Target, a STAS domain-containing protein from Stutzerimonas (possibly a single domain of it): MSEVNKRTCVPLEGPLTIYTAADSKAALLPLIQPELELEFDLTLVDEVDCAGLQLLILAGREAKRLGGQLILTHHSPAVIAALELSGLGSVLGNPSANGQLAGEAS

Starting design, an 81-residue minibinder: MSELKERLKSKIRELIKVVEEIGASPREIKAVEAWGEFTLELVEDFEESEDEEDRETLRRLRRLEMIWIRKFIARLKKKKQ

Predicted complex (target, then binder):
């Protein structure tokens, strides 16, 4: 029971788009803490655009800068399509989700 | 870092003009403005890095922006019809 309180899973709510990026940044960045393993559950992200992908990349860079890690899970079809279009799958489809992406990669 | 930031500022201003001409709502215009500020912040962060992976990531983000802008404009034009 010694190391349970550092793992945080945040289900992202709704679309990650130009209309939500500023609010999402304000809500999500404070959740990034030193040495924290932060998980973003993408199940409910059914719409994502350029601004959404930029936010995810920024969050990952901030987590790494603070000595922690951002983990993305349950990449929705919309997120997968955006990653394929942008070529950013290696950046946002991190190794912890590699088995899922490998099984679902076209 | 020099010219990329200036080109991006110019593209953001052009995008704002285009969405205004299409008849975008005030909320849509504010969203584009906020996105522009966020995008410039991100580009500055990436360009301070000398990491080859970061430079490639920035390049891919620039390409995605071009594709996305076309789709965004098309959606707005359909909304007006």
């Amino acid at each position: 029971m010694s190391e349970v309180n550092k793992r945080t899973c945040v289900p992202l709510e709704g679309p990650l788009t130009i209309y939500t990026a500023a609010d999402s940044k304000a809500a999500l960045l404070p959740l990034i803490q030193p040495e924290l393993e932060l998980e973003f559950d993408l199940t409910l992200v059914d719409e994502v655009d350029c601004a959404g992908l930029q936010l995810l990349i920024l969050a990952g860079r901030e987590a790494k800068r603070l000595g922690g890690q951002l983990i993305l899970t349950h990449h929705s079809p919309a997120v997968i399509a955006a990653l394929e279009l942008s070529g950013l799958g290696s950046v946002l489809g991190n190794p912890s989700a590699n088995g899922q992406l490998a099984g679902e990669a076209s | 870092m020099s010219e990329l930031k200036e080109r991006l500022k110019s593209k953001i201003r052009e995008l704002i003009k285009v969405v205004e001409e299409i008849g975008a709502s005030p909320r849509e215009i504010k969203a584009v403005e906020a996105w522009g500020e966020f995008t410039l912040e991100l580009v500055e962060d990436f360009e301070e890095s000398e990491d080859e992976e970061d430079r490639e990531t920035l390049r891919r983000l620039r390409r995605l922006e071009m594709i996305w802008i076309r789709k965004f404009i098309a959606r707005l034009k359909k909304k007006k019809q």

The site was a largely helical face of the target. Its nonpolar surface included Ile18, Tyr19, Cys50, Ala51, Leu55, Ile57, Leu58, Leu88 and Val91, with Lys25, Asp49, Gln54 and Arg61 supplying polar groups. The binder met it with helices 2 and 3. All structures and binding outcomes were computed, and none came from experiment. Each step was compared with the best design up to that point, called the parent sequence.

Step 1 introduced p.Trp68Lys in helix 3, where the tryptophan lay against target Ile18, Asp49 and Cys50 and hydrogen-bonded to Asp49. Predicted binding was reduced. Lysine kept only the Cys50 contact and formed no salt bridge with Asp49, while binder Leu42 gained target Ile57. A thin, flexible side chain probably could not replace the broad indole ring.

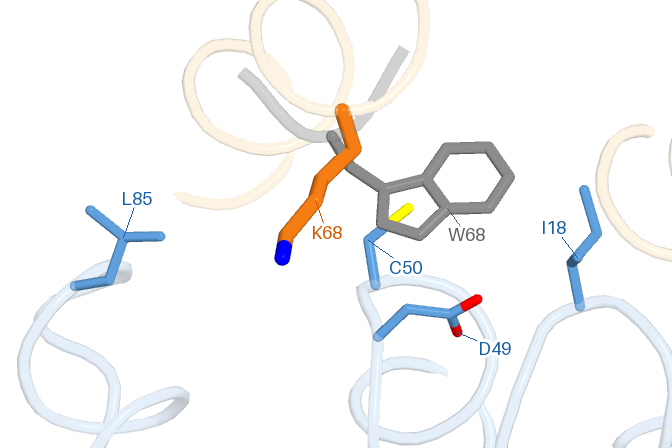
The p.Trp68Lys mutation beside target Ile18, Asp49, Cys50 and Leu85, with the old side chain gray, the new one orange and target residues blue. These views use one predicted model apiece and draw its polar contacts as dashes; the text follows the consensus of the predictions, so the two can differ.

Step 2 made p.Phe38Leu in helix 2, replacing a ring that touched target Lys25, Gln54, Leu55 and Leu58. The mutation was predicted to boost binding and entered the parent sequence. Leucine retained all these partners except Lys25, and binder Leu42 reached target Ile57. The smaller nonpolar side chain may have let the helix settle more comfortably against the target.

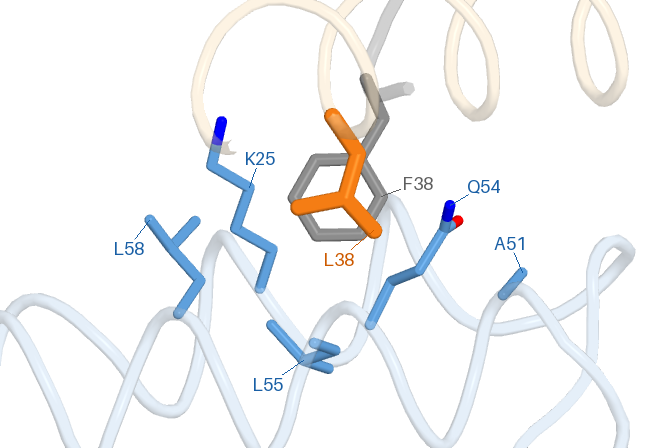
Binder p.Phe38Leu with target Lys25, Ala51, Gln54, Leu55 and Leu58.

In step 3, p.Arg60Asp replaced a helix 3 arginine that rested on target Gly87 and Leu88 and hydrogen-bonded to the Gly87 backbone. Predicted binding was essentially unchanged, and the parent sequence was kept. Aspartate touched only Leu88. The lost hydrogen bond apparently contributed little, perhaps because water could satisfy the same backbone group.

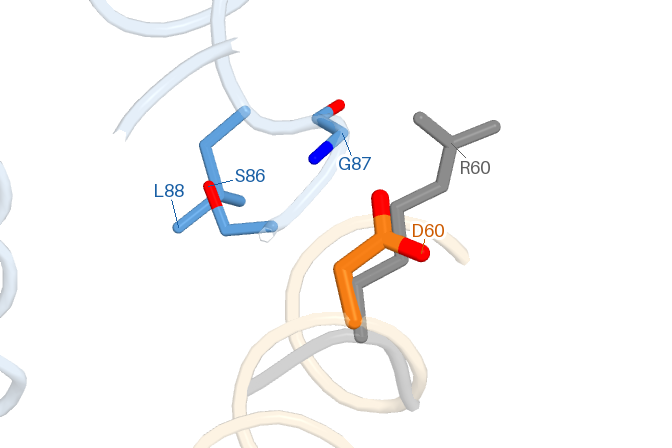
Binder p.Arg60Asp near target Ser86, Gly87 and Leu88.

Step 4 tested p.Glu48Trp in helix 2, where the glutamate had no stable contact with the target. The variant scored level with the parent sequence and was not adopted. Tryptophan also found no lasting partner, and binder Trp68 lost its hydrogen bond to target Asp49. The added bulk probably lay too far outside the interface to help.

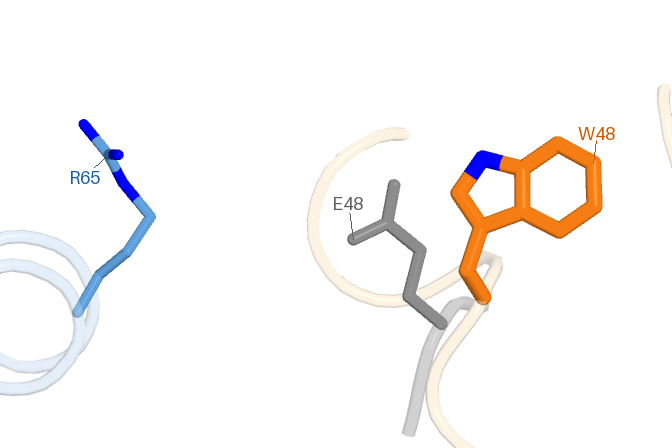
Binder p.Glu48Trp shown with target Arg65.

The mutation in step 5 was p.Phe72Thr, at a helix 3 position whose ring lay against target Ile18 and Tyr19. It was predicted to diminish binding. Threonine made no persistent contact with the target, and was likely too short and polar to cover this pair of loop residues.

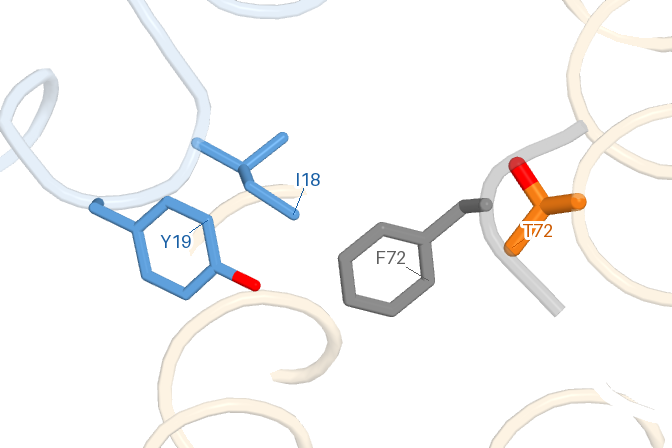
Binder p.Phe72Thr opposite target Ile18 and Tyr19.

Step 6 exchanged the same phenylalanine, with its contacts to target Ile18 and Tyr19, through p.Phe72Gln. This variant scored below the parent sequence. Glutamine, although longer than threonine, also failed to engage the target steadily, suggesting that the position needed a broad nonpolar surface as well as reach.

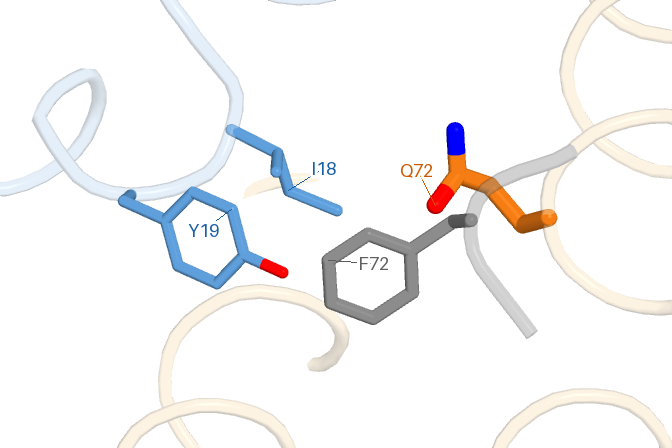
Binder p.Phe72Gln opposite target Ile18 and Tyr19.

In step 7, p.Leu38Ile altered the helix 2 leucine that contacted target Gln54, Leu55 and Leu58. Predicted binding was about the same, so leucine stayed. Isoleucine held on to Gln54 and traded the two target leucines for Lys25. A medium-sized aliphatic side chain seemed to suit the position regardless of where it branched.

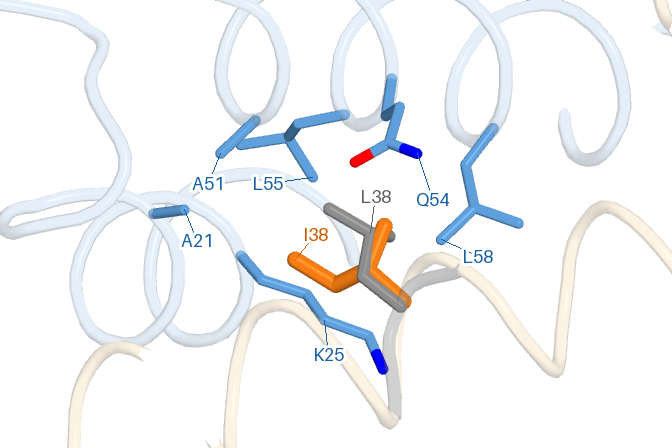
Binder p.Leu38Ile among target Ala21, Lys25, Ala51, Gln54, Leu55 and Leu58.

Step 8 applied p.Val32Leu to a helix 2 valine that only grazed target Ile18. No clear change in predicted binding followed, and valine was retained. Leucine made fuller contact with Ile18, but binder Ala31, Trp35 and Trp68 already lay around that residue, which may have left little to gain.

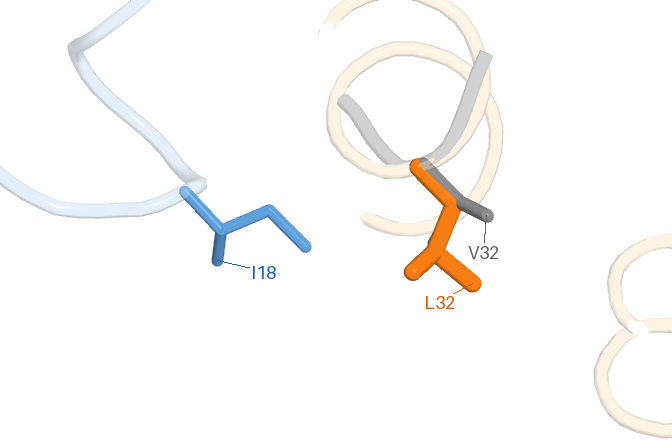
Binder p.Val32Leu next to target Ile18.

Step 9 introduced p.Phe46Leu in helix 2, where the ring leaned on target Ile57 and Arg61. Predicted binding was improved, and the parent sequence now carried p.Phe38Leu/p.Phe46Leu. Leucine touched only Arg61, so the contacts alone did not explain the gain. A smaller side chain may have fitted more easily beside the arginine.

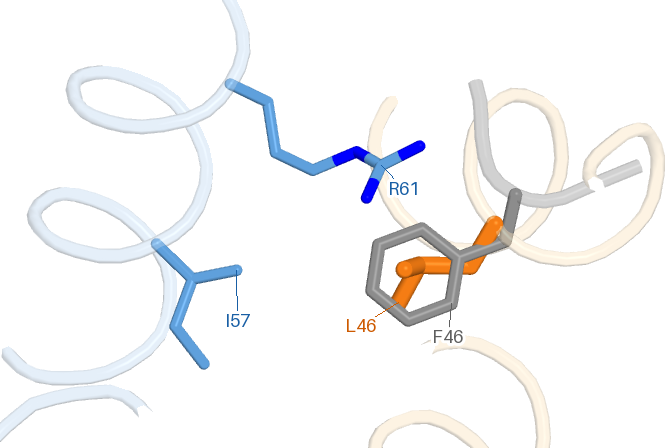
Binder p.Phe46Leu with target Ile57 and Arg61.

In step 10, p.Ile67Met replaced a helix 3 isoleucine that lacked any regular partner on the target. The variant scored on a par with the parent sequence and was set aside. Methionine just brushed target Leu85, probably burying too little surface to matter.

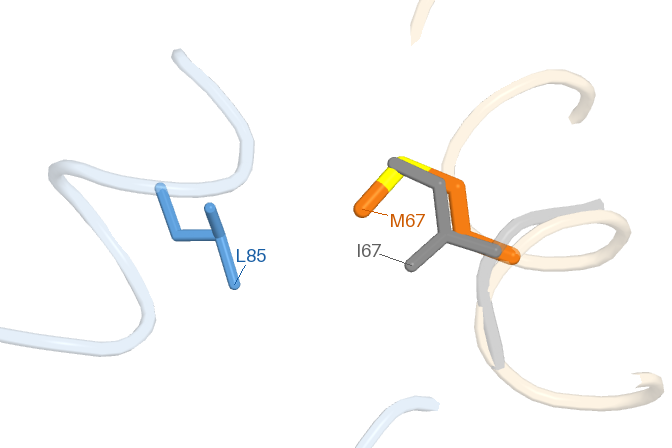
Binder p.Ile67Met near target Leu85.

Step 11 made p.Glu65Leu in helix 3, where the glutamate touched target Cys50 and hydrogen-bonded to target Gln54. Predicted binding was effectively unchanged, and glutamate remained. Leucine kept Cys50 but could not form the hydrogen bond. Binder Leu61 shifted from target Ile57 to Gln54, and binder Asp45 lost its packing against target Arg61. Easier burial of a nonpolar residue may have offset these losses.

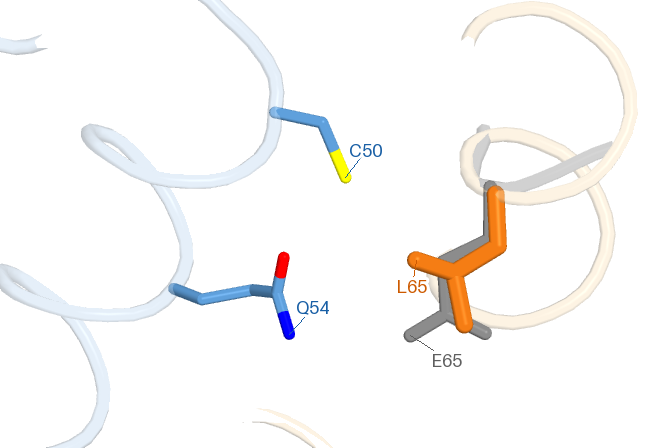
Binder p.Glu65Leu beside target Cys50 and Gln54.

Step 12 tested p.Asp45Ser, at a helix 2 aspartate that lay against target Arg61 and formed a salt bridge with it. The mutation was predicted to be neutral and was not kept. Serine stayed against Arg61 and hydrogen-bonded to it, with a backbone hydrogen bond as well, while binder Thr57 gained target Ile57. These interactions plausibly compensated for the missing charge.

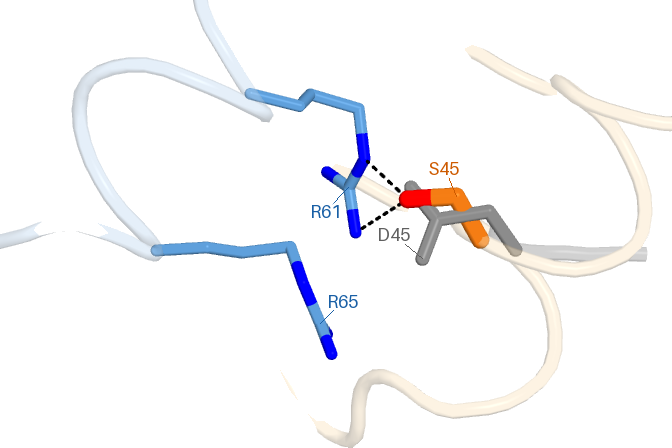
Binder p.Asp45Ser with target Arg61 and Arg65.

In step 13, p.Leu61Tyr replaced the helix 3 leucine seated on target Ile57 and Leu88. The variant scored below the parent sequence. Tyrosine instead contacted target Cys50 and Gln54 and hydrogen-bonded to Gln54. Binder Trp35 and Glu65 both lost their hydrogen bonds to that glutamine, and Glu65 also left Cys50. New contacts from binder Leu38 to target Lys25 and from binder Thr57 to target Ile57 did not make up the difference. The ring was probably too large for the leucine's place and disturbed its neighbors.

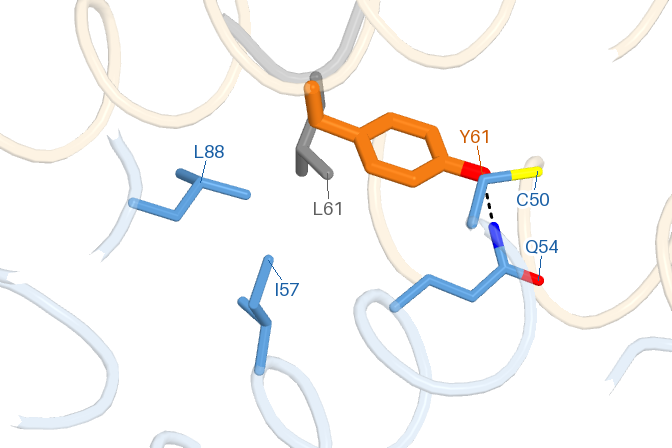
Binder p.Leu61Tyr among target Cys50, Gln54, Ile57 and Leu88.

Step 14 introduced p.Phe72Asp in helix 3, where the phenylalanine in the current parent sequence only lightly touched target Tyr19. Predicted binding was greatly reduced. Aspartate made marginal contact with target Ile18 and Tyr19, a change too small to explain the size of the loss. As with threonine and glutamine, nonpolar surface was removed, and a charge beside these hydrophobic residues may have added a further penalty.

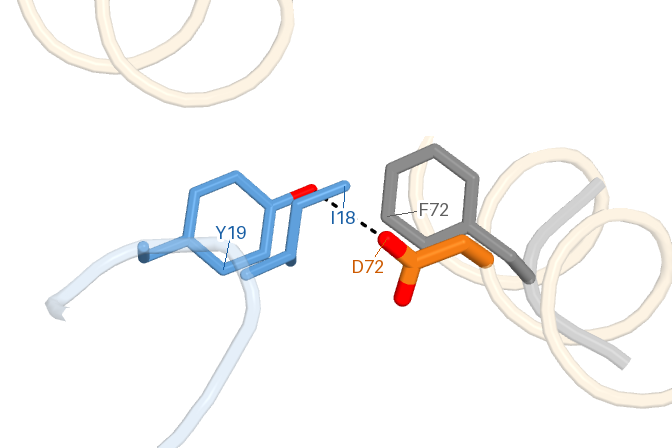
Binder p.Phe72Asp opposite target Ile18 and Tyr19.

Step 15 made p.Asp54Lys in helix 3, where the aspartate formed a salt bridge with target Arg61. The mutation was predicted to diminish binding sharply. Lysine lay against Arg61, bringing two positive charges close together. Replacing attraction with repulsion was the likely cause, and a new backbone hydrogen bond between binder Asp45 and that arginine did not compensate.

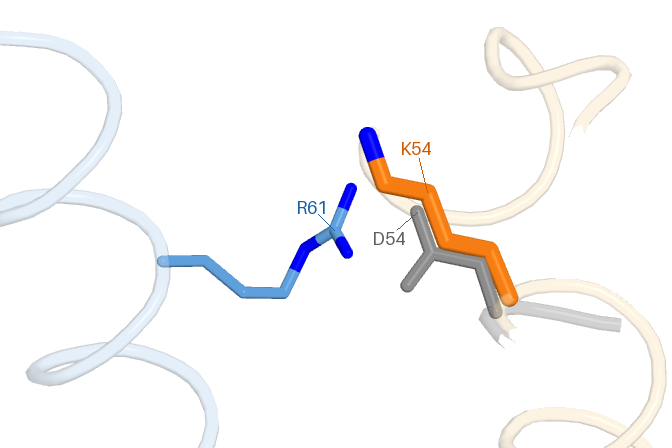
Binder p.Asp54Lys facing target Arg61.

In step 16, p.Thr57Gln changed a helix 3 threonine that rested on target Val91. Predicted binding was reduced. Glutamine preserved that contact, so the loss had no obvious explanation in the contacts. Its polar amide may have been poorly accommodated on a mostly nonpolar patch.

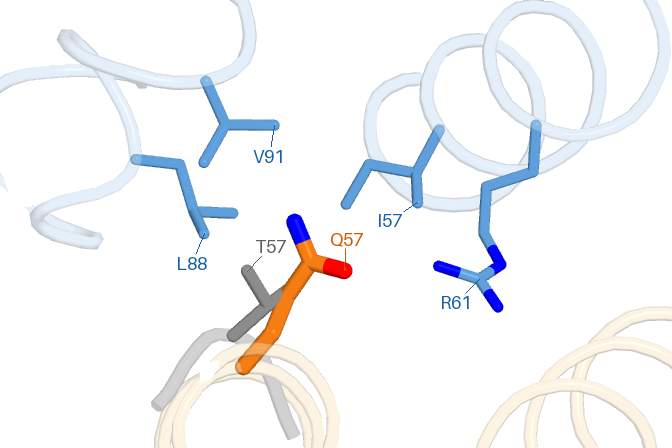
Binder p.Thr57Gln with target Ile57, Arg61, Leu88 and Val91.

Step 17 tested p.Thr57Leu at the same binder threonine, which contacted target Val91. The variant scored about level with the parent sequence, and threonine was retained. Leucine touched both Val91 and target Ile57, and binder Leu64 gained target Leu88. However, binder Leu64 and Glu65 lost target Cys50, and binder Trp68 no longer packed against target Asp49. Leucine seemed to suit the patch better than glutamine, but its gains were probably cancelled farther along the helix.

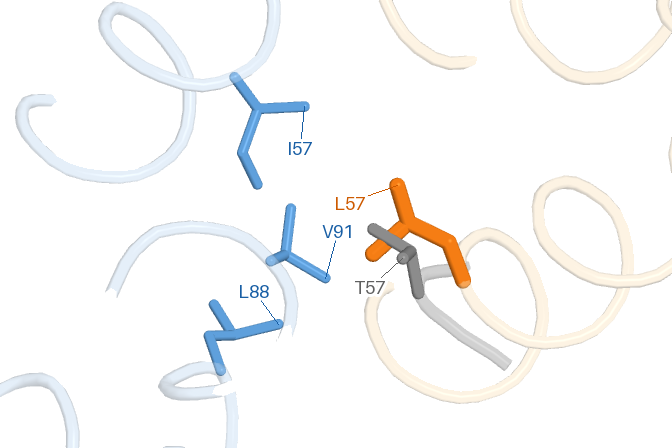
Binder p.Thr57Leu with target Ile57, Leu88 and Val91.

The mutation in step 18 was p.Glu28Ile, at a helix 2 glutamate lying against target Tyr19. Predicted binding showed no real change, and the parent sequence stood. Isoleucine maintained the contact. Binder Phe72 gained packing on Tyr19 as binder Ala31 lost it, and binder Leu38 picked up target Leu58. Contacts appeared to be redistributed without net benefit.

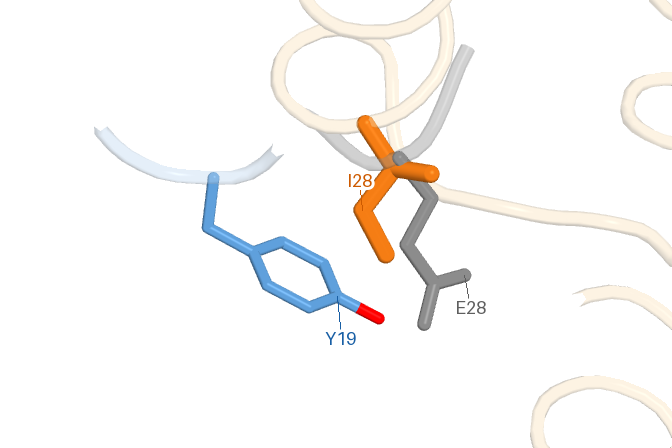
Binder p.Glu28Ile next to target Tyr19.

Step 19 applied p.Glu28Ala to the same glutamate, the helix 2 neighbor of target Tyr19. Predicted binding was unchanged within the limits of the comparison, and the mutation was not adopted. Alanine only skimmed Tyr19. With glutamate, isoleucine and alanine performing alike, this side chain seemed to contribute little.

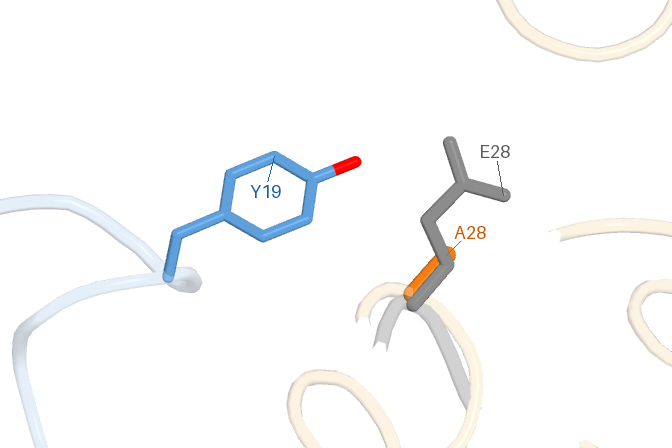
Binder p.Glu28Ala next to target Tyr19.

The best design overall carried p.Phe38Leu/p.Phe46Leu. It scored far above the starting design in predicted binding, and its interface was modelled with confidence.

Final sequence: MSELKERLKSKIRELIKVVEEIGASPREIKAVEAWGELTLELVEDLEESEDEEDRETLRRLRRLEMIWIRKFIARLKKKKQ

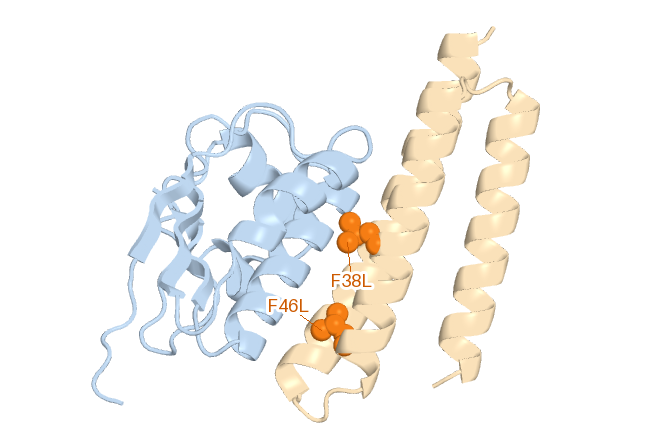
The whole final complex, with the target pale blue, the binder pale orange and the side chains that differ from the start as orange spheres.

Taken together, the predictions favored a binder with medium-sized aliphatic residues along the target's helical face. These were leucine or isoleucine at binder position 38, near target Gln54, leucine at position 46, beside target Arg61, and leucine at position 61, on target Ile57 and Leu88. Aromatic residues scored below leucine at all three. Near target Ile18 and Tyr19 the preference was for large rings, with binder Trp68 and Phe72 outscoring every polar or charged replacement tried, although Phe72 made little direct contact in the final model. Target Arg61 was best served by keeping the acidic binder Asp54, whereas binder position 45 accepted either aspartate or a hydrogen-bonding serine, and position 57 accepted threonine or leucine.

Binder Ala31, Trp35, Thr39, Glu41, Leu42 and Leu64 also supported the modelled interface, including hydrogen bonds from Trp35 and Thr39 to target Gln54 and a salt bridge from Glu41 to target Lys25, but they were never varied. The substitutions tried at binder positions 28, 32, 48, 60, 65 and 67 made little predicted difference. The predictions argued against tyrosine at binder position 61, glutamine at 57, lysine at 68 and polar residues at 72, and most strongly against a negative charge at 72 or a positive charge at 54, facing target Arg61.